# Antibody Fv variants against a Vibrio ANR family transcriptional regulator

The target is an ANR family transcriptional regulator from Vibrio.

Target sequence: MNFSYLKSASIACELEKQHDWSEACEAWQSAFALAKEGSPQAHWAHARFEFCLGRVRSRRQCPVLKKQDMWHKRRVSG

Starting Fv: VH: QITLKESGPTLVKPTQTLTLTCTFSGFSFSSGVVIISWIRQPPGKALEWLASIFNSDFKLYNPSLKSRLTVTKDTSKNQVVLTMTNMDPVDTATYYCARDTFNDLAYWGQGTLVTVSS VL: DIQMTQSPSSLSTSVGDRVTITCRASQDVRRVVAWYQQKPGKAPKLLIYDASRLQSGVASRFSGSGSGTDFTFTISSLQPEDVATYFCQQDYLEPLTFGQGTKLEIK

Predicted starting complex, target first:
């Protein structure tokens, strides 16, 4: 079990519940970095990142698109 | 001010079940992400992680001890309870509870020495 | 399980000396390593987290570095109150595991 992933994902879930969407995106990004490549945890973290990113975009702006692009680049460089 | 304190028996006979309670203050399970961990240290030996419980009630156990361990929480009392079955003299150790934060195990109880002997 | 192997197991040195303790993980733990100080009869005290970050209230003479499998803990100028046992810990994968400790003494 990936303990560090569970901690980061728990933080991200709490931020989602508080509707802190931008911070939740960052926390899911961290969780993805800690997950094993190709694992169910990595796939879940990516899906939640995109969900939270959609919430940020529906409220506002271009910074949302930049974070999504960085997420894809991270997977390639990892 | 965050504090944790372990309580329970200090002497247990072989085969008996140990029940330890961690009582904490300065935070609650509603304070966001809360993880309480149990760690033990045999005299003169390395620390050994036993179990963790999240505010969501998610639980993790050391695989080598999983069949003997149960961790539960009581949110109204700010308590976490560890139960360890079939105690043996090799389980003699100081038992700690600690709050795991973003910064790892930042807050520890004082520990309680549990001696297992006839 | 991820083994955390510390070196040296004990160290005796003088006040003012630089102290270096290393910790090697049996597999990649990213940067998810903490360092603790433990004095006799007391609970461990967190000094360093995420390999290199100083815990609040901890003296700046303590530092850490490393990633992957090789980690280093340093005391830049040893003080009398630093006599203790020091442990590394990985918090990356269950089971959480600790190094066997390094006992630090002053000559």
């Amino acid at each position: 079990m990936n303990f560090s992933y569970l901690k980061s994902a728990s933080i991200a879930c709490e931020l989602e519940k508080q509707h802190d969407w931008s911070e939740a995106c960052e926390a899911w990004q961290s969780a993805f970095a800690l997950a094993k490549e190709g694992s169910p945890q990595a796939h879940w973290a990516h899906a939640r990142f995109e969900f939270c990113l959609g919430r940020v975009r529906s409220r506002r702006q271009c910074p949302v698109l930049k974070k999504q692009d960085m997420w894809h680049k991270r997977r390639v460089s990892g | 001010q965050i504090t944790l304190k372990e309580s329970g028996p200090t002497l247990v006979k072989p085969t008996q079940t140990l029940t330890l309670t961690c009582t904490f203050s300065g935070f609650s399970f509603s304070s966001g992400v809360v993880i309480i961990s149990w760690i033990r240290q045999p005299p003169g030996k390395a620390l050994e992680w036993l179990a963790s419980i999240f505010n969501s009630d998610f639980k993790l156990y050391n695989p080598s001890l999983k069949s003997r361990l149960t961790v539960t929480k009581d949110t109204s009392k700010n308590q976490v309870v560890l139960t360890m079955t079939n105690m043996d003299p090799v389980d003699t150790a100081t038992y700690y509870c600690a709050r795991d934060t973003f910064n790892d195990l930042a807050y520890w109880g004082q520990g309680t020495l549990v001696t297992v002997s006839s | 399980d991820i083994q955390m192997t510390q070196s040296p197991s004990s160290l005796s040195t003088s006040v003012g000396d630089r102290v270096t303790i290393t910790c090697r993980a049996s597999q990649d733990v990213r940067r998810v390593v903490a360092w603790y100080q433990q004095k006799p009869g007391k609970a461990p005290k967190l000094l360093i987290y995420d390999a290199s970050r100083l815990q609040s209230g901890v003296a700046s003479r303590f530092s850490g570095s490393g990633s992957g499998t090789d980690f280093t803990f340093t005391i830049s100028s040893l003080q009398p109150e630093d006599v203790a046992t020091y442990f590394c810990q990985q918090d990356y994968l269950e089971p959480l595991t600790f190094g066997q400790g390094t006992k630090l003494e002053i000559k």

All structures and binding outcomes are predictions from computer-modelled interfaces, not measurements.

## The light-chain edge and the surroundings of target K7

The first variant carries LC R30->K in CDR-L1 (LC and HC denote the antibody's light and heavy chains, each numbered sequentially). The arginine grazes target A33, L34 and A35. The variant is predicted to bind about as strongly as the reference, meaning the best design so far, and is set aside. Lysine makes no lasting contact, which suggests that these glancing interactions contribute little.

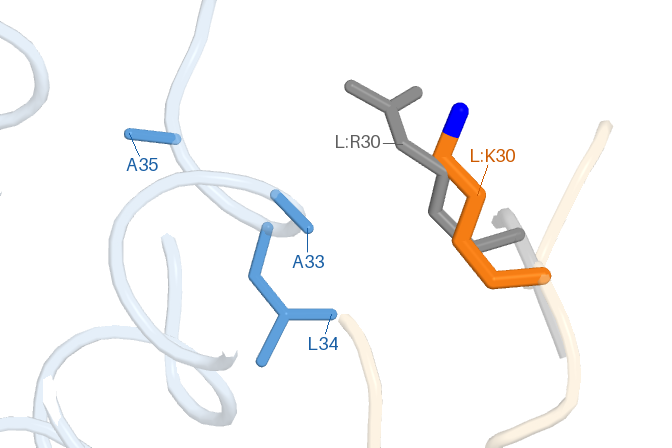
LC R30->K beside target A33, L34 and A35, with the old side chain in gray, the new one in orange and target residues in blue. Dashes in these pictures mark polar contacts in a single prediction; only those that persist from model to model count as bonds in the text.

LC D91->S replaces a CDR-L3 aspartate that forms a salt bridge with target K7 and a backbone hydrogen bond with target S4. This variant is a stronger predicted binder and becomes the reference. Serine trades both interactions for contact with target F3, while LC R30 gains a hydrogen bond to the backbone of target A33. Target K7 already pairs with HC D100 and D104, so another carboxylate may cost more to desolvate than it returns.

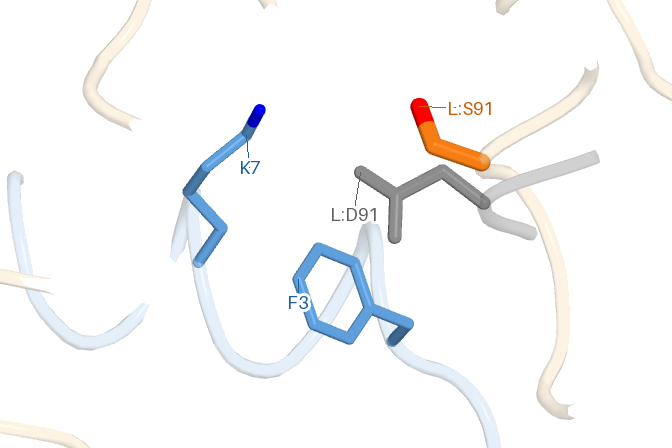
LC D91->S with target F3 and K7.

HC T101->D alters a CDR-H3 residue whose backbone hydrogen-bonds to target K7. The mutation is predicted to leave complex formation essentially unaffected and is not retained. The bond persists, probably because it does not depend on the side chain.

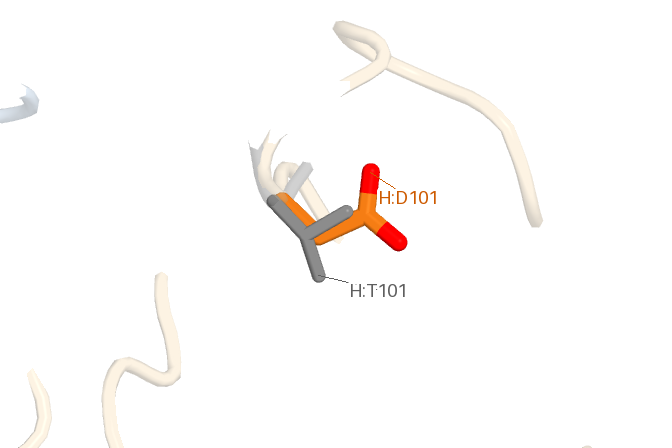
HC T101->D, with no target residue near enough to be drawn.

HC S52->M and LC R30->Y are introduced together. The serine lightly contacts target F3, and the arginine bonds to the backbone of target A33. Predicted binding is far weaker than for the reference, and both mutations are dropped. The complex cannot be modelled reliably, so the new contacts are unknown. Methionine may crowd target F3, or tyrosine may fit poorly at the edge, but neither effect is isolated.

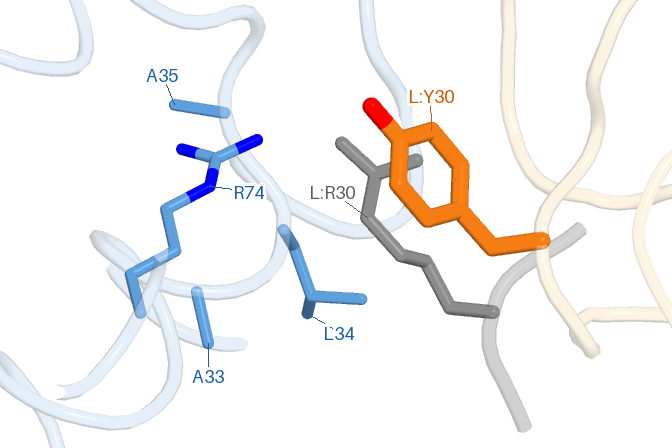
LC R30->Y with target A33, L34, A35 and R74.

HC F102->R and HC D104->G change CDR-H3, where the phenylalanine rests against target I11 and the aspartate forms a salt bridge with target K7. The double variant is computed to be a stronger binder and is the new reference. Arginine keeps the contact with target I11, while glycine only brushes target K7. Removing another acid near that lysine may help, as may added loop flexibility, but neither mutation can be credited alone.

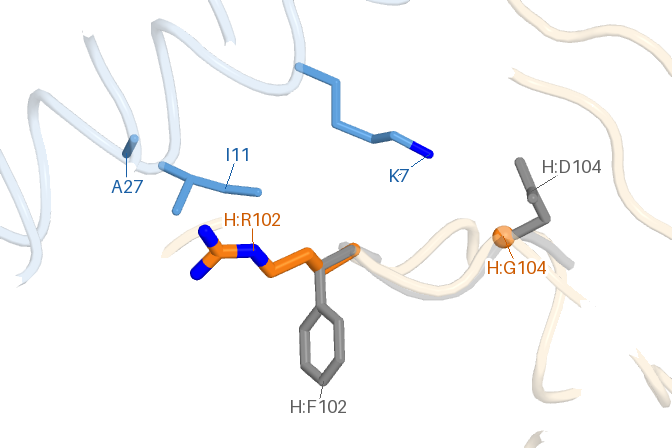
HC F102->R and HC D104->G with target K7, I11 and A27.

## Contacts along the target helices

LC Y92->T replaces a tyrosine whose side chain lies against target L34 and whose backbone hydrogen-bonds to target F3 and S4. In the model, the mutation likely disfavors complex formation, so the reference stands. Threonine preserves the bonds, and LC S91 gains a backbone bond with target S4, but the contact with target L34 disappears. The shorter side chain probably cannot cover that leucine.

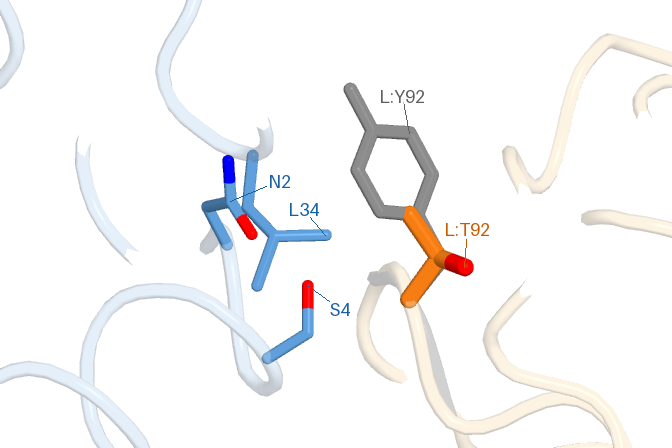
LC Y92->T with target N2, S4 and L34.

HC I35->D places an acid in CDR-H1, where isoleucine lies against target K7. The variant is expected to bind less strongly than the reference and is discarded. Aspartate instead hydrogen-bonds to target S10, and further contacts appear at HC S52, HC F54 and LC S91. These gains apparently do not repay the cost of putting a charge in place of nonpolar packing.

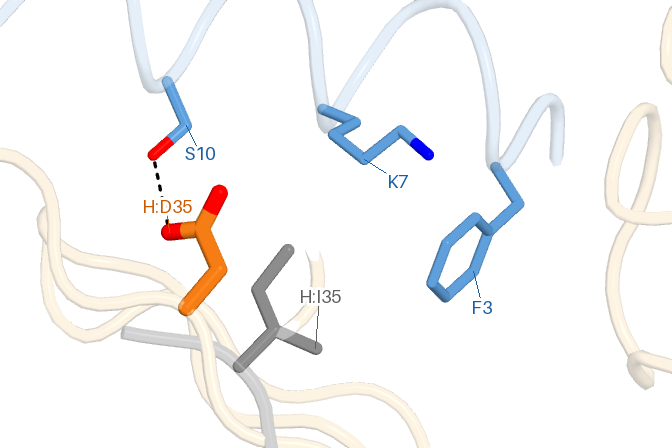
HC I35->D with target F3, K7 and S10.

HC F54->Q removes a CDR-H2 ring that contacts target L6. The result is a weaker predicted binder, and phenylalanine stays. Glutamine hydrogen-bonds to target S10 but gives up the leucine contact. Here too, a polar bond to this serine seems a poor substitute for hydrophobic contact.

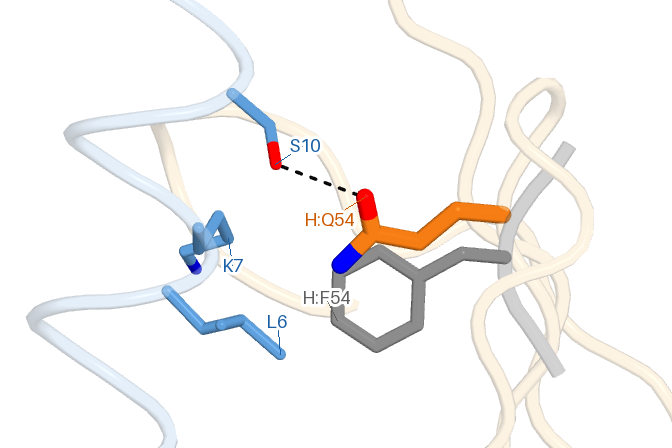
HC F54->Q with target L6, K7 and S10.

HC R102->W is combined with LC Y92->M. The arginine contacts target I11, while the tyrosine contacts target L34 and bonds through its backbone to target F3 and S4. The pair is predicted to disfavor complex formation and is not kept. All these interactions survive, tryptophan also reaches target A27, and LC S91 gains a backbone bond with target S4. The contacts do not explain the decline, and either mutation could be responsible.

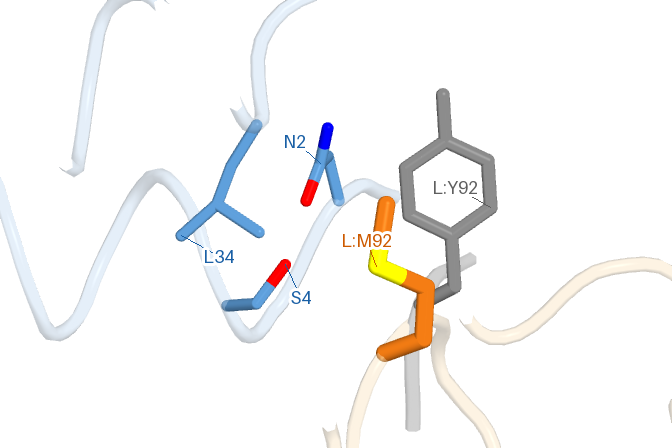
LC Y92->M with target N2, S4 and L34.

HC R102->L changes only the arginine beside target I11. Modelled binding is weaker than for the reference, which remains in place. Leucine also contacts target I11, so nonpolar contact alone seems insufficient. The charge or reach of arginine may matter, although it shows no salt bridge to the target.

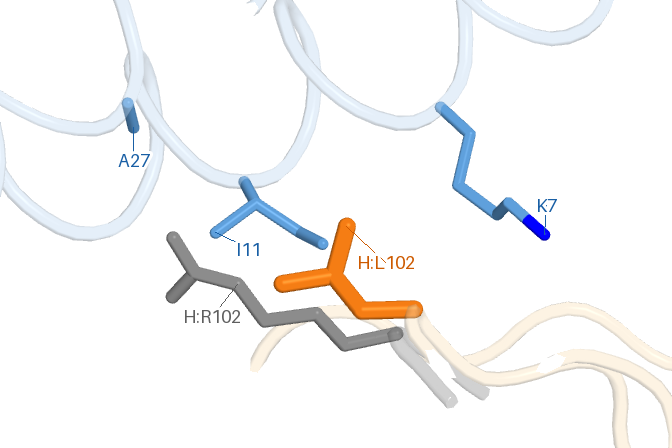
HC R102->L with target K7, I11 and A27.

LC V32->T puts a hydroxyl into CDR-L1, where valine sits against target S4. The variant is predicted to be about as effective a binder as the reference and is not adopted. Threonine only skims target S4 and L34, while LC S91 gains a backbone bond with target S4. The similar shapes of the two side chains may account for the tolerance.

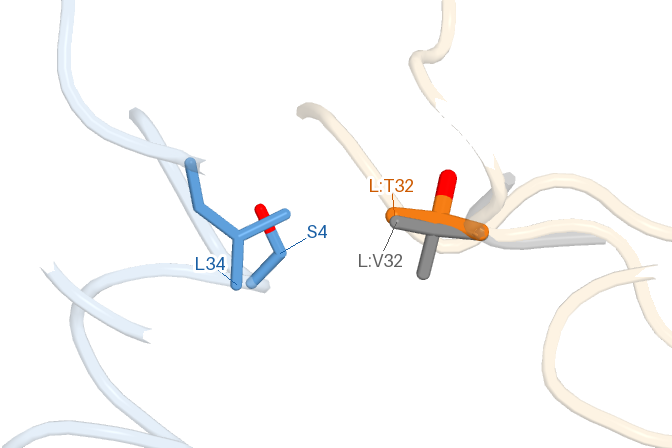
LC V32->T with target S4 and L34.

HC V33->W enlarges a CDR-H1 residue that touches target S10, I11 and E14. Computed complex formation is largely unaffected, and valine is retained. Tryptophan contacts target I11 and E14 but no longer S10, suggesting room for bulk without any benefit from it.

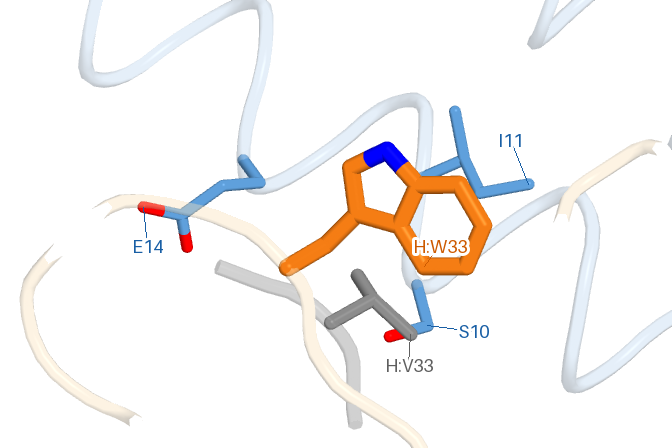
HC V33->W with target S10, I11 and E14.

## The CDR3 loops and the target's N-terminal region

LC E94->T replaces a CDR-L3 glutamate that lies against target M1 and shares a backbone hydrogen bond with it. The variant is predicted to bind more strongly than the reference and takes its place. Threonine keeps both interactions, adds a hydrogen bond to the backbone of target M1 and contacts target F3. LC S91 also gains its backbone bond with target S4. A short side chain with both a hydroxyl and a methyl group plausibly suits this mix of exposed backbone and nonpolar surface.

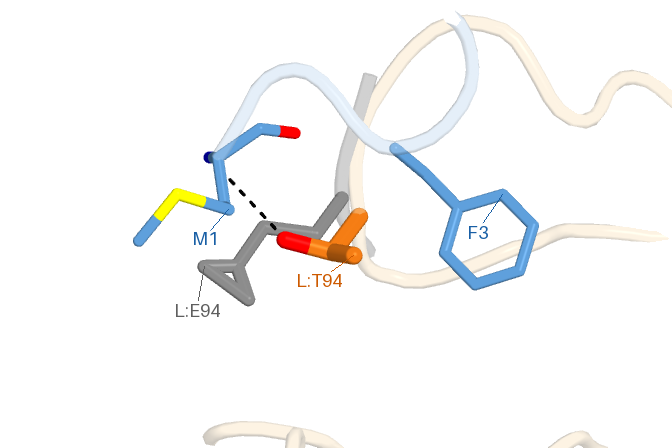
LC E94->T with target M1 and F3.

LC L93->Y changes the neighboring leucine, which contacts target N2. The variant is a roughly equal binder in the prediction, so leucine stays. Tyrosine touches target M1 as well as N2, and LC R30 gains a bond to the backbone of target A33. These additions may be too peripheral to matter.

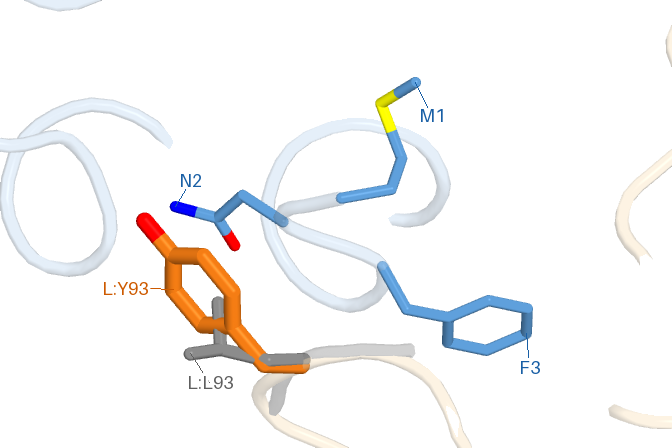
LC L93->Y with target M1, N2 and F3.

HC R102->G and LC L93->G remove the side chains that meet target I11 and N2, respectively. Together they are predicted to strongly disfavor complex formation, and neither is carried forward. HC G102 only grazes target K7, and LC G93 makes faint contact with target M1 and F3. HC T101 loses its backbone bond to target K7, HC D100 shifts its packing from target F3 to K7, and LC Y92 picks up target N2. Lost packing and looser loops are plausible causes, though each mutation's share is unknown.

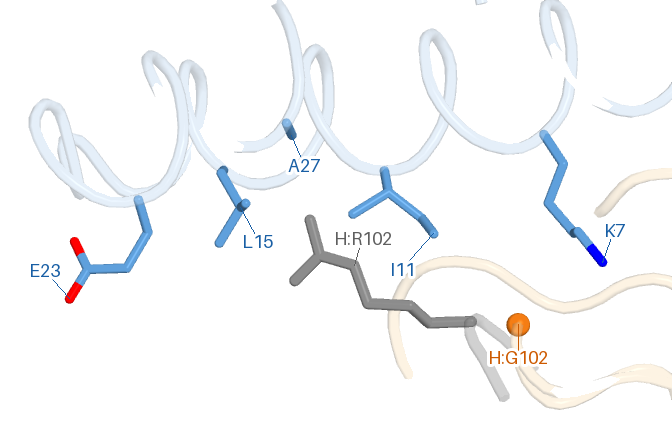
HC R102->G with target K7, I11, L15, E23 and A27.

LC Y92->N replaces the tyrosine that covers target L34 and bonds through its backbone to target F3 and S4. Expected binding is weaker than for the reference, and tyrosine is kept. Asparagine still bonds to target F3 and S4, and LC R30 gains a bond to the backbone of target A33. As with threonine at this position, the contact with target L34 is lost, which probably contributes to the decline.

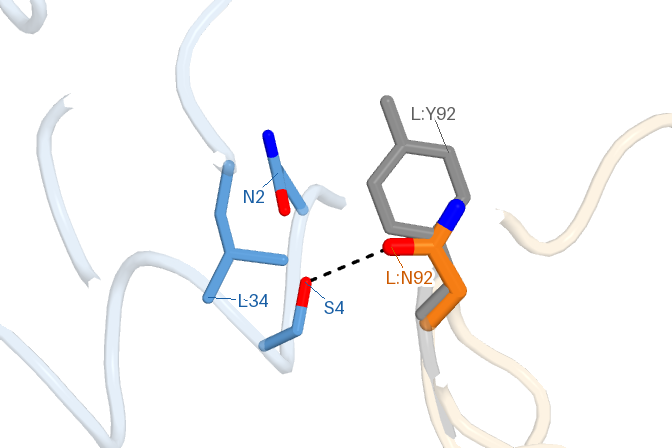
LC Y92->N with target N2, S4 and L34.

## The interface as a whole

The best design in the series carries HC F102->R, HC D104->G, LC D91->S and LC E94->T. It is predicted to bind far more strongly than the starting Fv, and its interface is modelled with moderate confidence.

Final Fv: VH: QITLKESGPTLVKPTQTLTLTCTFSGFSFSSGVVIISWIRQPPGKALEWLASIFNSDFKLYNPSLKSRLTVTKDTSKNQVVLTMTNMDPVDTATYYCARDTRNGLAYWGQGTLVTVSS VL: DIQMTQSPSSLSTSVGDRVTITCRASQDVRRVVAWYQQKPGKAPKLLIYDASRLQSGVASRFSGSGSGTDFTFTISSLQPEDVATYFCQQSYLTPLTFGQGTKLEIK

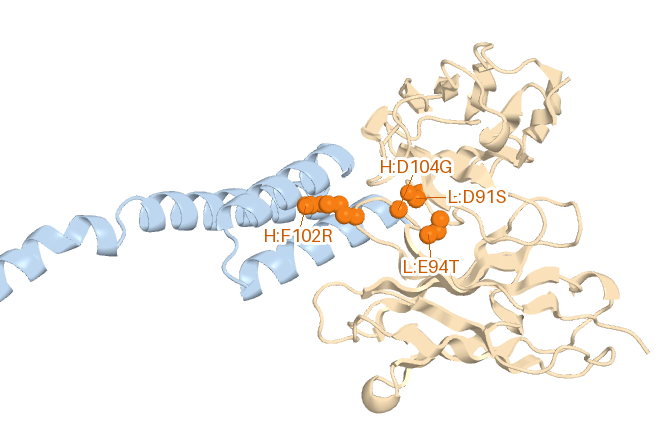
The final complex, with the target in pale blue, the Fv in pale orange and side chains that differ from the start as orange spheres.

The predictions favor a binder that holds target M1, F3 and S4 through CDR-L3 backbone hydrogen bonds, with small, neutral, polar side chains at LC 91 and 94. They prefer tyrosine at LC 92 against target L34, and accept leucine or tyrosine at LC 93. Along the target's first helix, they favor hydrophobic HC F54 against target L6, nonpolar HC I35 against target K7, and arginine over leucine at HC 102 beside target I11. The salt bridge from HC D100 and the backbone bond from HC T101 appear to satisfy the charged end of target K7.

The substitutions tried singly at LC 30, LC 32, HC 33 and HC 101 make little predicted difference. The models argue against crowding acids around target K7, trading hydrophobic contacts for hydrogen bonds to target S10, and placing short polar residues at LC 92. The largest predicted losses come from combining HC M52 with LC Y30, and from placing glycine at both HC 102 and LC 93.